Side chains at the interface of a minibinder and a VOC family protein

The target was a protein of the vicinal oxygen chelate (VOC) family from Actinomycetes.

Target sequence: MTDTITAHLNFRGQARSALEFYRTVFGGDVTIATYADTHQADDPAQADAVAFGQLTSPTGLRLLAYDVQTAKPYDQGRNSFYLALHGDDPVATRYQWDRLIERGSVLTPLGPSAFAPLYGMLTDRYGVTWIVSAG

The starting binder had 88 residues: QDLDDDIERLERRAERAVREAARDFDNPRIRADLFQTDDDQLVLVVTLEETRRDEDGRRRRRTITIFIFFQLDDDGNVSVVVVVKIKQ

Predicted structure:
């Protein structure tokens, strides 16, 4: 099994704060190159926007994001995709849920299910929808 | 042919940037992943990671992330911008 899939969680100006928020949830390192760094900042207001960014967690989670340039259309959309977070440790997963749900919306409350001792679904403050399970 | 020469030059520039960033590494683990962010831009993400013992004998993890942006300009020429990020 050598094929992989990597999702880009792109924004219109929020990529830095979103990646830093996810770092508070998952730990690890956020690494960002700005449009100033890449000499693509014709508009000074976009100089600090994210040309490419990633979070790499200690457990191997990787989230990518960049800020779509203002000259291009952007529509985050709803219900087109979800991220599924599968945790080995219910205590750690509850912690991650509690962080993710701050200023977000619960779709399915975290609790026991036929699938796992912990299962739930939420949309976070950045509009990303998570399916969360453990056990 | 001019495009082939440009690609080779860009490859050598990318290789030099990685080699320079890694000069303090002895035997790093290296990961490289290529992404396309739009029709005109590719980003090669190179990560070098090494664990070494410091003066106190403690294990220290060092990580360098290199973003290499390959950008197509309005005239069809490919340019390279290298951004190096270091984490102690």

The site was a stretch of the target's sheet, including T31, A33, F52 and R62, bordered by a helix carrying Y35, D37 and T38 and by loops carrying Q40, Y66 and K72. The binder faced it with four strands. All structures and binding effects here were computed, with a model scoring each interface, and none was measured. Each variant was compared with the current lead, initially the starting design.

The first variant changed D to Y at position 33, Q to F at 41 and F to K at 67. Originally, D33 formed a salt bridge with target R62, Q41 hydrogen-bonded to target Q40, and F67 lay against target T31, I32, A33 and F52. The predicted effect was negative. No reliable pose emerged, though a charged lysine seems ill suited to that largely nonpolar patch.

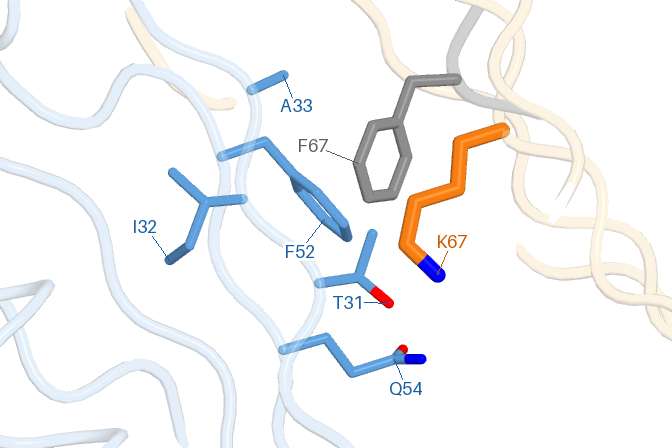
F to K at binder position 67 near target T31, I32, A33 and F52, with the old side chain gray, the new one orange and target residues blue. In every panel, a dashed line is a polar contact in that particular model; the text follows the consensus of the predictions, so the two can differ.

Next came T to E at position 65, F to H at 69 and K to N at 87. T65 had touched target T31, F69 had rested on target A33, T38, A51 and F52, and K87 had paired with target D29. This variant was inferior by the score. Its placement was uncertain, so lost nonpolar packing is only a possible cause.

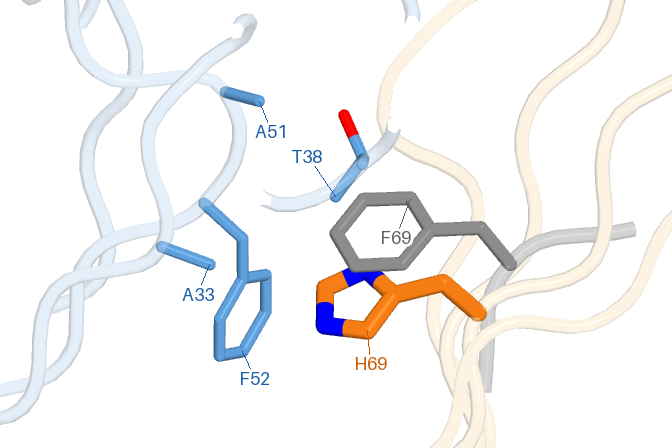
F to H at binder position 69, with target A33, T38, A51 and F52.

Another variant combined R to W at position 31, T to E at 37, F to Y at 69 and K to R at 87. R31 had sat near the like charge of target R62, and T37 against target F52 and Y66; F69 and K87 had the partners just described. The combination was predicted to be harmful, and without a dependable pose no single edit could be blamed.

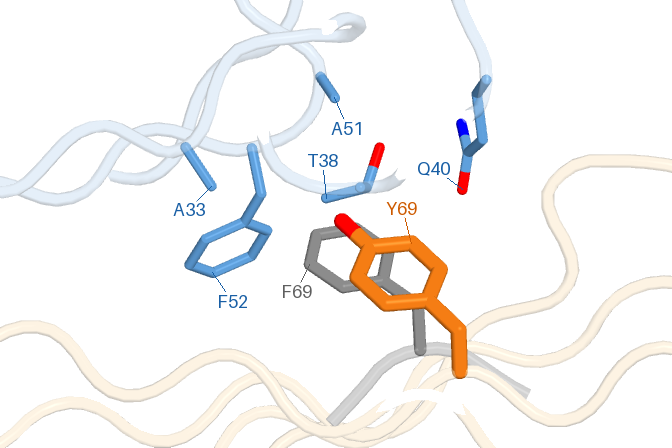
F to Y at binder position 69, with target A33, T38, Q40, A51 and F52.

The edits F to M at position 67, F to L at 69 and K to R at 85 replaced both rings beside target F52 and a lysine paired with target D37. A weaker binder was expected. The model could not place it confidently, but aliphatic chains may cover this surface less well than flat rings.

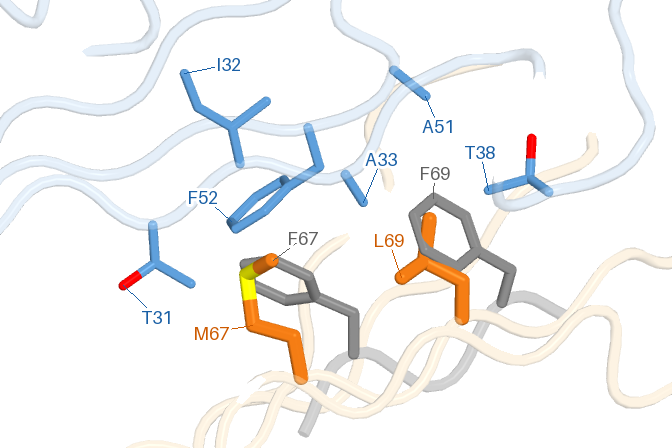
F to M at binder position 67 and F to L at 69, with target T31, A33, A51 and F52.

T to I at position 37 came with T to E at 47 and K to D at 87. T37 had met target F52 and Y66, T47 had grazed target Q54, and K87 had bridged to target D29. The set was predicted to be neutral and was not kept. An unresolved pose left the result unexplained.

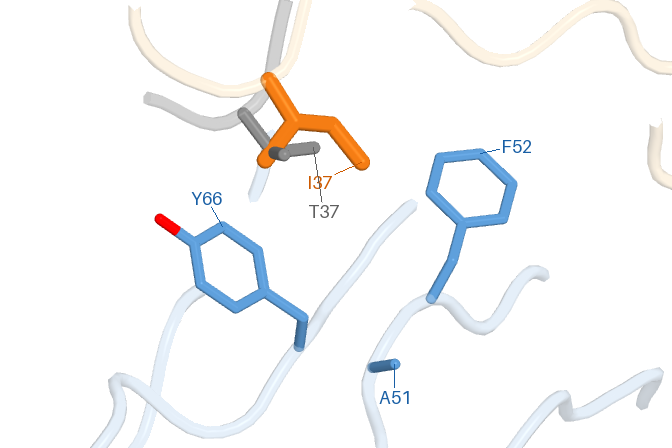
T to I at binder position 37, with target A51, F52 and Y66.

The next edits were R to E at position 31, D to Q at 38, Q to Y at 41 and F to L at 69. The old residues had faced target R62, K72, Q40 and the patch around F52, respectively. Together they were predicted to be deleterious. No trustworthy pose was found, though losing the salt bridge to K72 or the ring at 69 may have mattered.

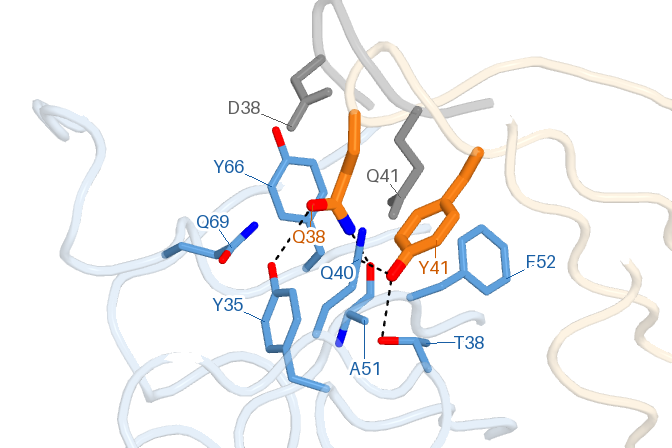
D to Q at binder position 38 and Q to Y at 41, with target Y35, Q40, F52, Y66 and Q69.

F to W at position 35 was joined by T to D at 47 and Q to F at 71. F35 had packed against target T6, H8, F52 and L64, T47 had brushed target Q54, and Q71 had touched target Q40. The variant was superior by the score and became the current lead. W35 and F71 kept those partners, while D47 gained a hydrogen bond to Q54. Broader rings and the new bond plausibly outweighed the contacts lost along the binder's fourth strand.

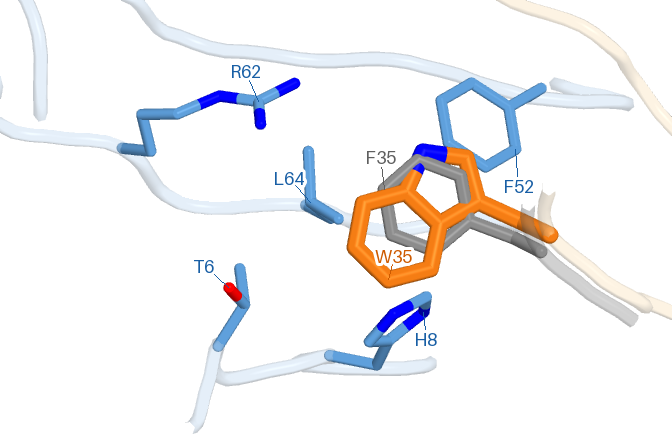
F to W at binder position 35, with target T6, H8, F52, R62 and L64.

The following variant changed I to V at position 30, T to I at 37, V to R at 80 and I to K at 86. Only T37, beside target F52 and Y66, had made steady contact. The predicted effect was positive, and all the edits were carried forward. I37 kept the packing but lost a hydrogen bond to Y66, and R80 skimmed target T38, H39 and Q40. K86 took over target T31 and the salt bridge to target D37 from binder K85, while binder V82 and V84 met target H39 and A33. This suggests that the fourth strand shifted by a residue into a better fit.

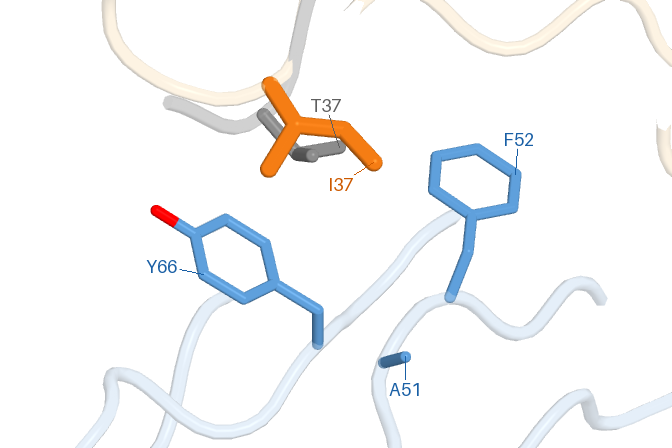
T to I at binder position 37, with target A51, F52 and Y66.

F to L at position 25, in a loop without steady target contact, was paired with I to G at 37, which removed the side chain lying on target F52 and Y66. The pair was predicted to be helpful and gave the new current lead. G37 hardly touched the target, but neighboring binder D38 now reached target Y66 and Q69, hydrogen-bonding to the latter's backbone. Glycine probably let the strand settle closer, although an indirect effect of L25 cannot be excluded.

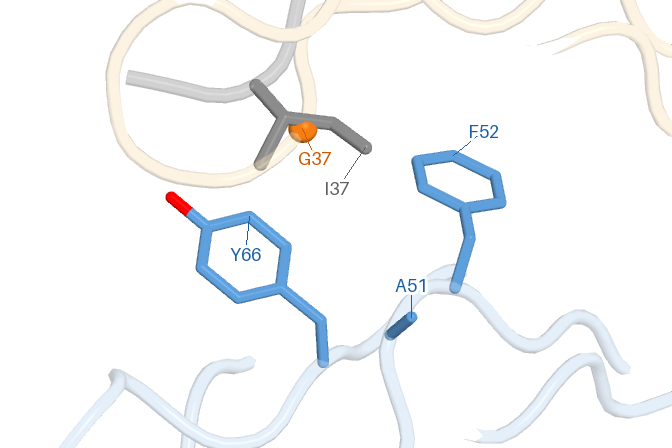
I to G at binder position 37, with target A51, F52 and Y66.

Then came L to Q at position 10, D to Y at 38 and Q to N at 88. L10 had no steady target contact. D38 had touched target Y66 and Q69 and paired with target K72, while Q88 had touched target D29 and hydrogen-bonded to target V30 and T31. This variant was expected to be a stronger binder and became the current lead. Y38 spread across target Y35, Y66, V68, Q69 and K72, whereas N88 retained only D29. The ring's wider packing likely repaid the lost polar bonds.

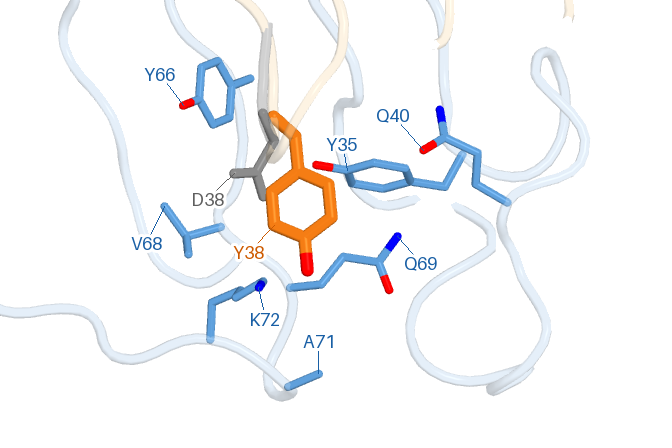
D to Y at binder position 38, with target Y35, Y66, V68, Q69 and K72.

G to M at position 37 and Y to L at 38 altered a glycine with a backbone hydrogen bond to target Y66 and the tyrosine spanning that loop. The result was far inferior by the score. M37 packed on target F52 and Y66 without the hydrogen bond, and L38 held only Y66 and K72. Added bulk at 37, reduced reach at 38 or both may have unseated the strand.

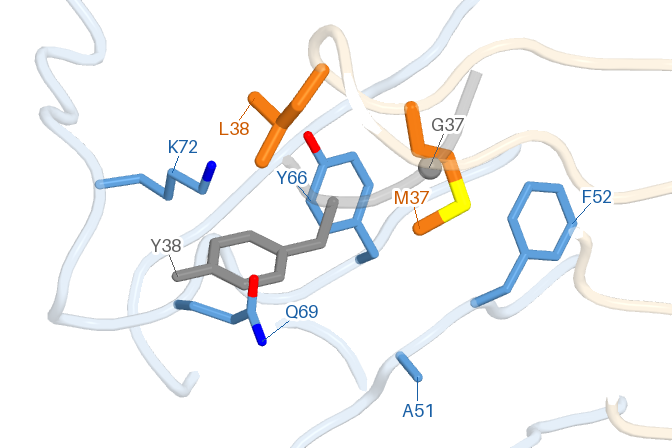
G to M at binder position 37 and Y to L at 38, with target F52, Y66, Q69 and K72 and the old binder laid onto the new pose.

Another set comprised G to I at position 37, T to V at 65, F to K at 71 and K to R at 86. G37 had bonded to target Y66, T65 and K86 had shared target T31, K86 had paired with target D37, and F71 had lain on target Q40. The predicted effect was strongly negative. V65 and R86 preserved their contacts, but K71 lost Q40, I37 lost the backbone bond, and binder Y38 left target Y35. Isoleucine had been tolerated at 37 earlier, so any harm there may depend on the arrangement around Y38.

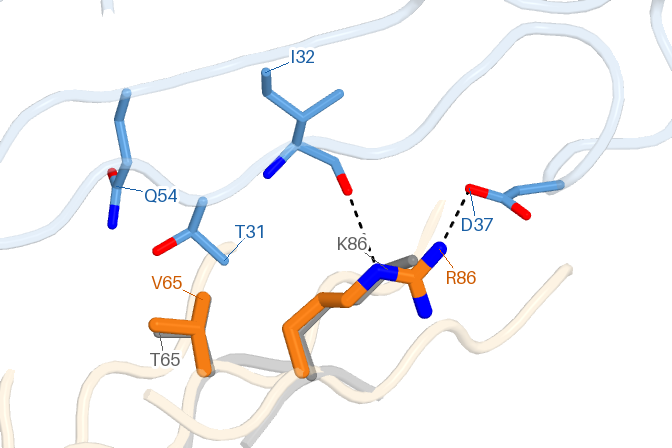
K to R at binder position 86 and T to V at 65, with target T31, I32, D37 and Q54.

D to N at position 33 and R to K at 61 replaced the salt-bridge partners of target R62 and D29, and T to V at 65 changed a residue touching target T31. These edits were predicted to be harmless, and the current lead stayed. Both bridges vanished, while V65 kept T31. Those charge pairs apparently contributed little, as is common near solvent.

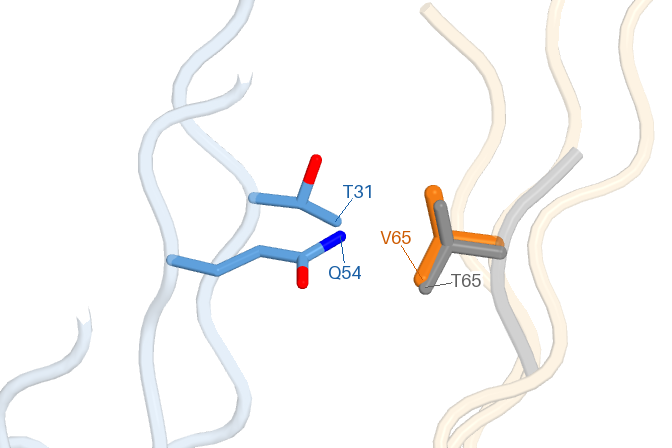
T to V at binder position 65, with target T31 and Q54.

D to E at position 33 lengthened the partner of target R62, and W to D at 35 removed a ring lying on target T6, F52, R62 and L64. A much weaker binder was expected. E33 merely packed against R62, while D35 formed a salt bridge with it but lost T6. Since the bridge from 33 had seemed dispensable, the likelier cause was a small charged group replacing the ring beside F52 and L64.

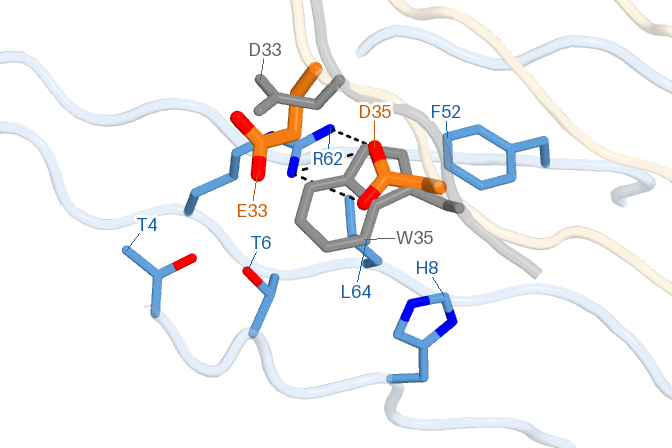
W to D at binder position 35 and D to E at 33, with target T6, F52, R62 and L64.

Q to R at position 41 and V to I at 82 changed residues that had hydrogen-bonded to target Q40 and packed on target T38 and H39, respectively. The pair was predicted to be deleterious. R41 bonded to the backbone of target A51, I82 only brushed the target, and binder Y38 traded target Y35 and V68 for H8 and F52. The larger side chains may have disturbed the binder's seating.

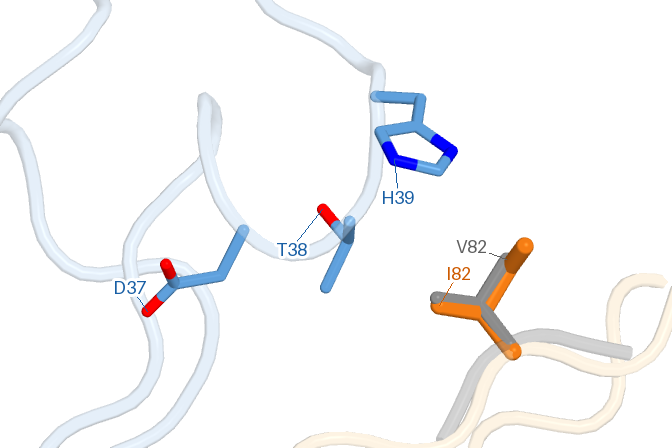
V to I at binder position 82, with target D37, T38 and H39.

F to A at position 67, F to M at 69 and K to I at 86 removed the rings over target A33 and F52 and the charge facing target D37. The variant was predicted to be very harmful. It had no convincing pose, consistent with, but not proof of, a need for those rings.

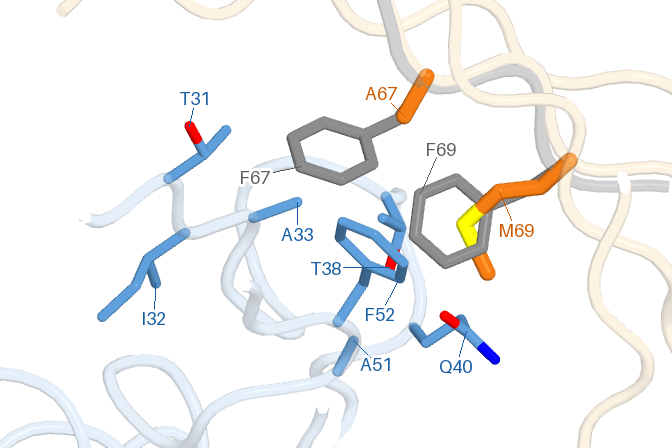
F to A at binder position 67 and F to M at 69, with target T31, A33, A51 and F52.

V to L at position 45 accompanied F to L at 67 and R to N at 80. V45 had touched target F52, F67 had covered target T31, I32, A33 and F52, and R80 had bonded to the backbone of target T38. By the score, this variant was greatly inferior. Both leucines touched only F52, N80 had no steady partner, and binder Y38 lost target Y35, V68 and Q69. Leucine probably could not span the strand as phenylalanine had, though the other edits may share the blame.

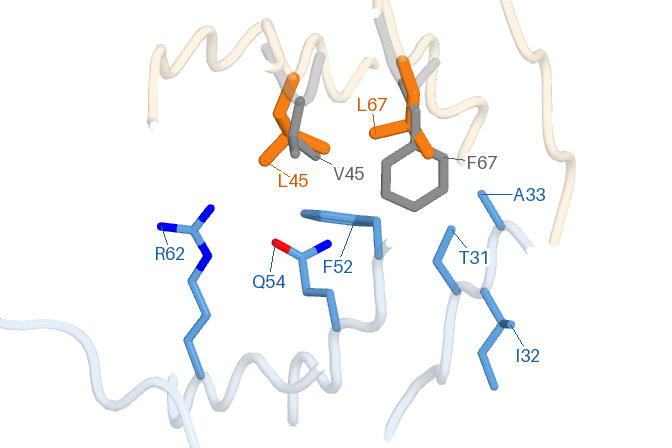
F to L at binder position 67 and V to L at 45, with target T31, I32, A33 and F52.

G to N at position 37 came with V to Y at both 82 and 84. G37 had bonded to target Y66, V82 had met target T38 and H39, and V84 had met target A33 and D37. The predicted effect was sharply negative. Both tyrosines gained packing and hydrogen bonds to the target's backbone, but N37 lost its bond, and binder Y38 left target Y35 and Y66. The extra bulk may have tilted the binder away from that loop.

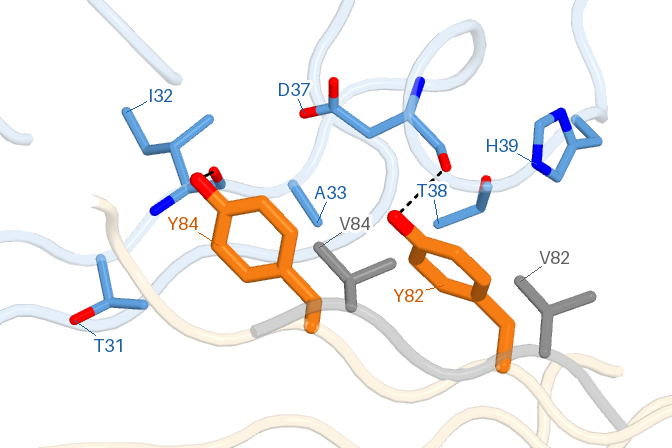
V to Y at binder positions 82 and 84, with target I32, A33, D37, T38 and H39.

The best design overall was the lead that introduced Y38. It was far superior to the start by the score, with a confidently predicted interface.

Final sequence: QDLDDDIERQERRAERAVREAARDLDNPRVRADLWQGYDDQLVLVVDLEETRRDEDGRRRRRTITIFIFFFLDDDGNVSRVVVVKKKN

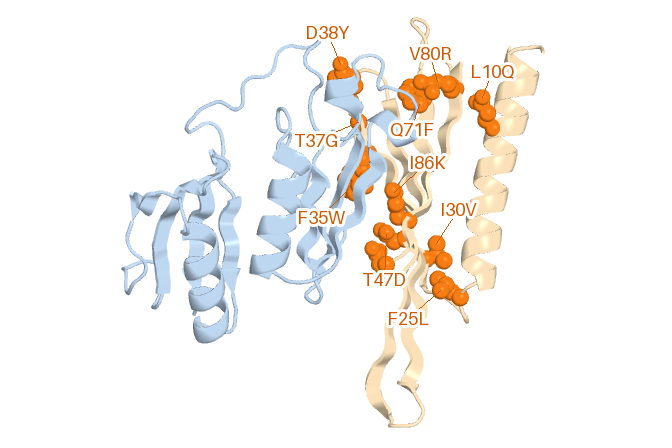
The final complex, with the target pale blue, the binder pale orange and side chains that differ from the start as orange spheres.

The predictions favored an aromatic center around target F52: binder W35 toward target T6 and L64, and binder F67 and F69 over target A33, supported by binder V43 and V45. At the target's Y66 loop they favored glycine at binder position 37 followed by tyrosine at 38. Against the target's helix they favored compact valines at binder positions 82 and 84 and a positive charge at 86 facing target D37. The favored design also placed binder D47 by target Q54 and R62, and binder Q41 and F71 by target Q40, while the salt bridges from binder positions 33 and 61 appeared optional.

The predictions disfavored replacing the rings at binder positions 35, 38, 67 and 69 with smaller or more polar side chains, restoring a side chain at 37 beside Y38, and enlarging 82 and 84. Because edits always came in groups, these preferences remain inferences about individual positions.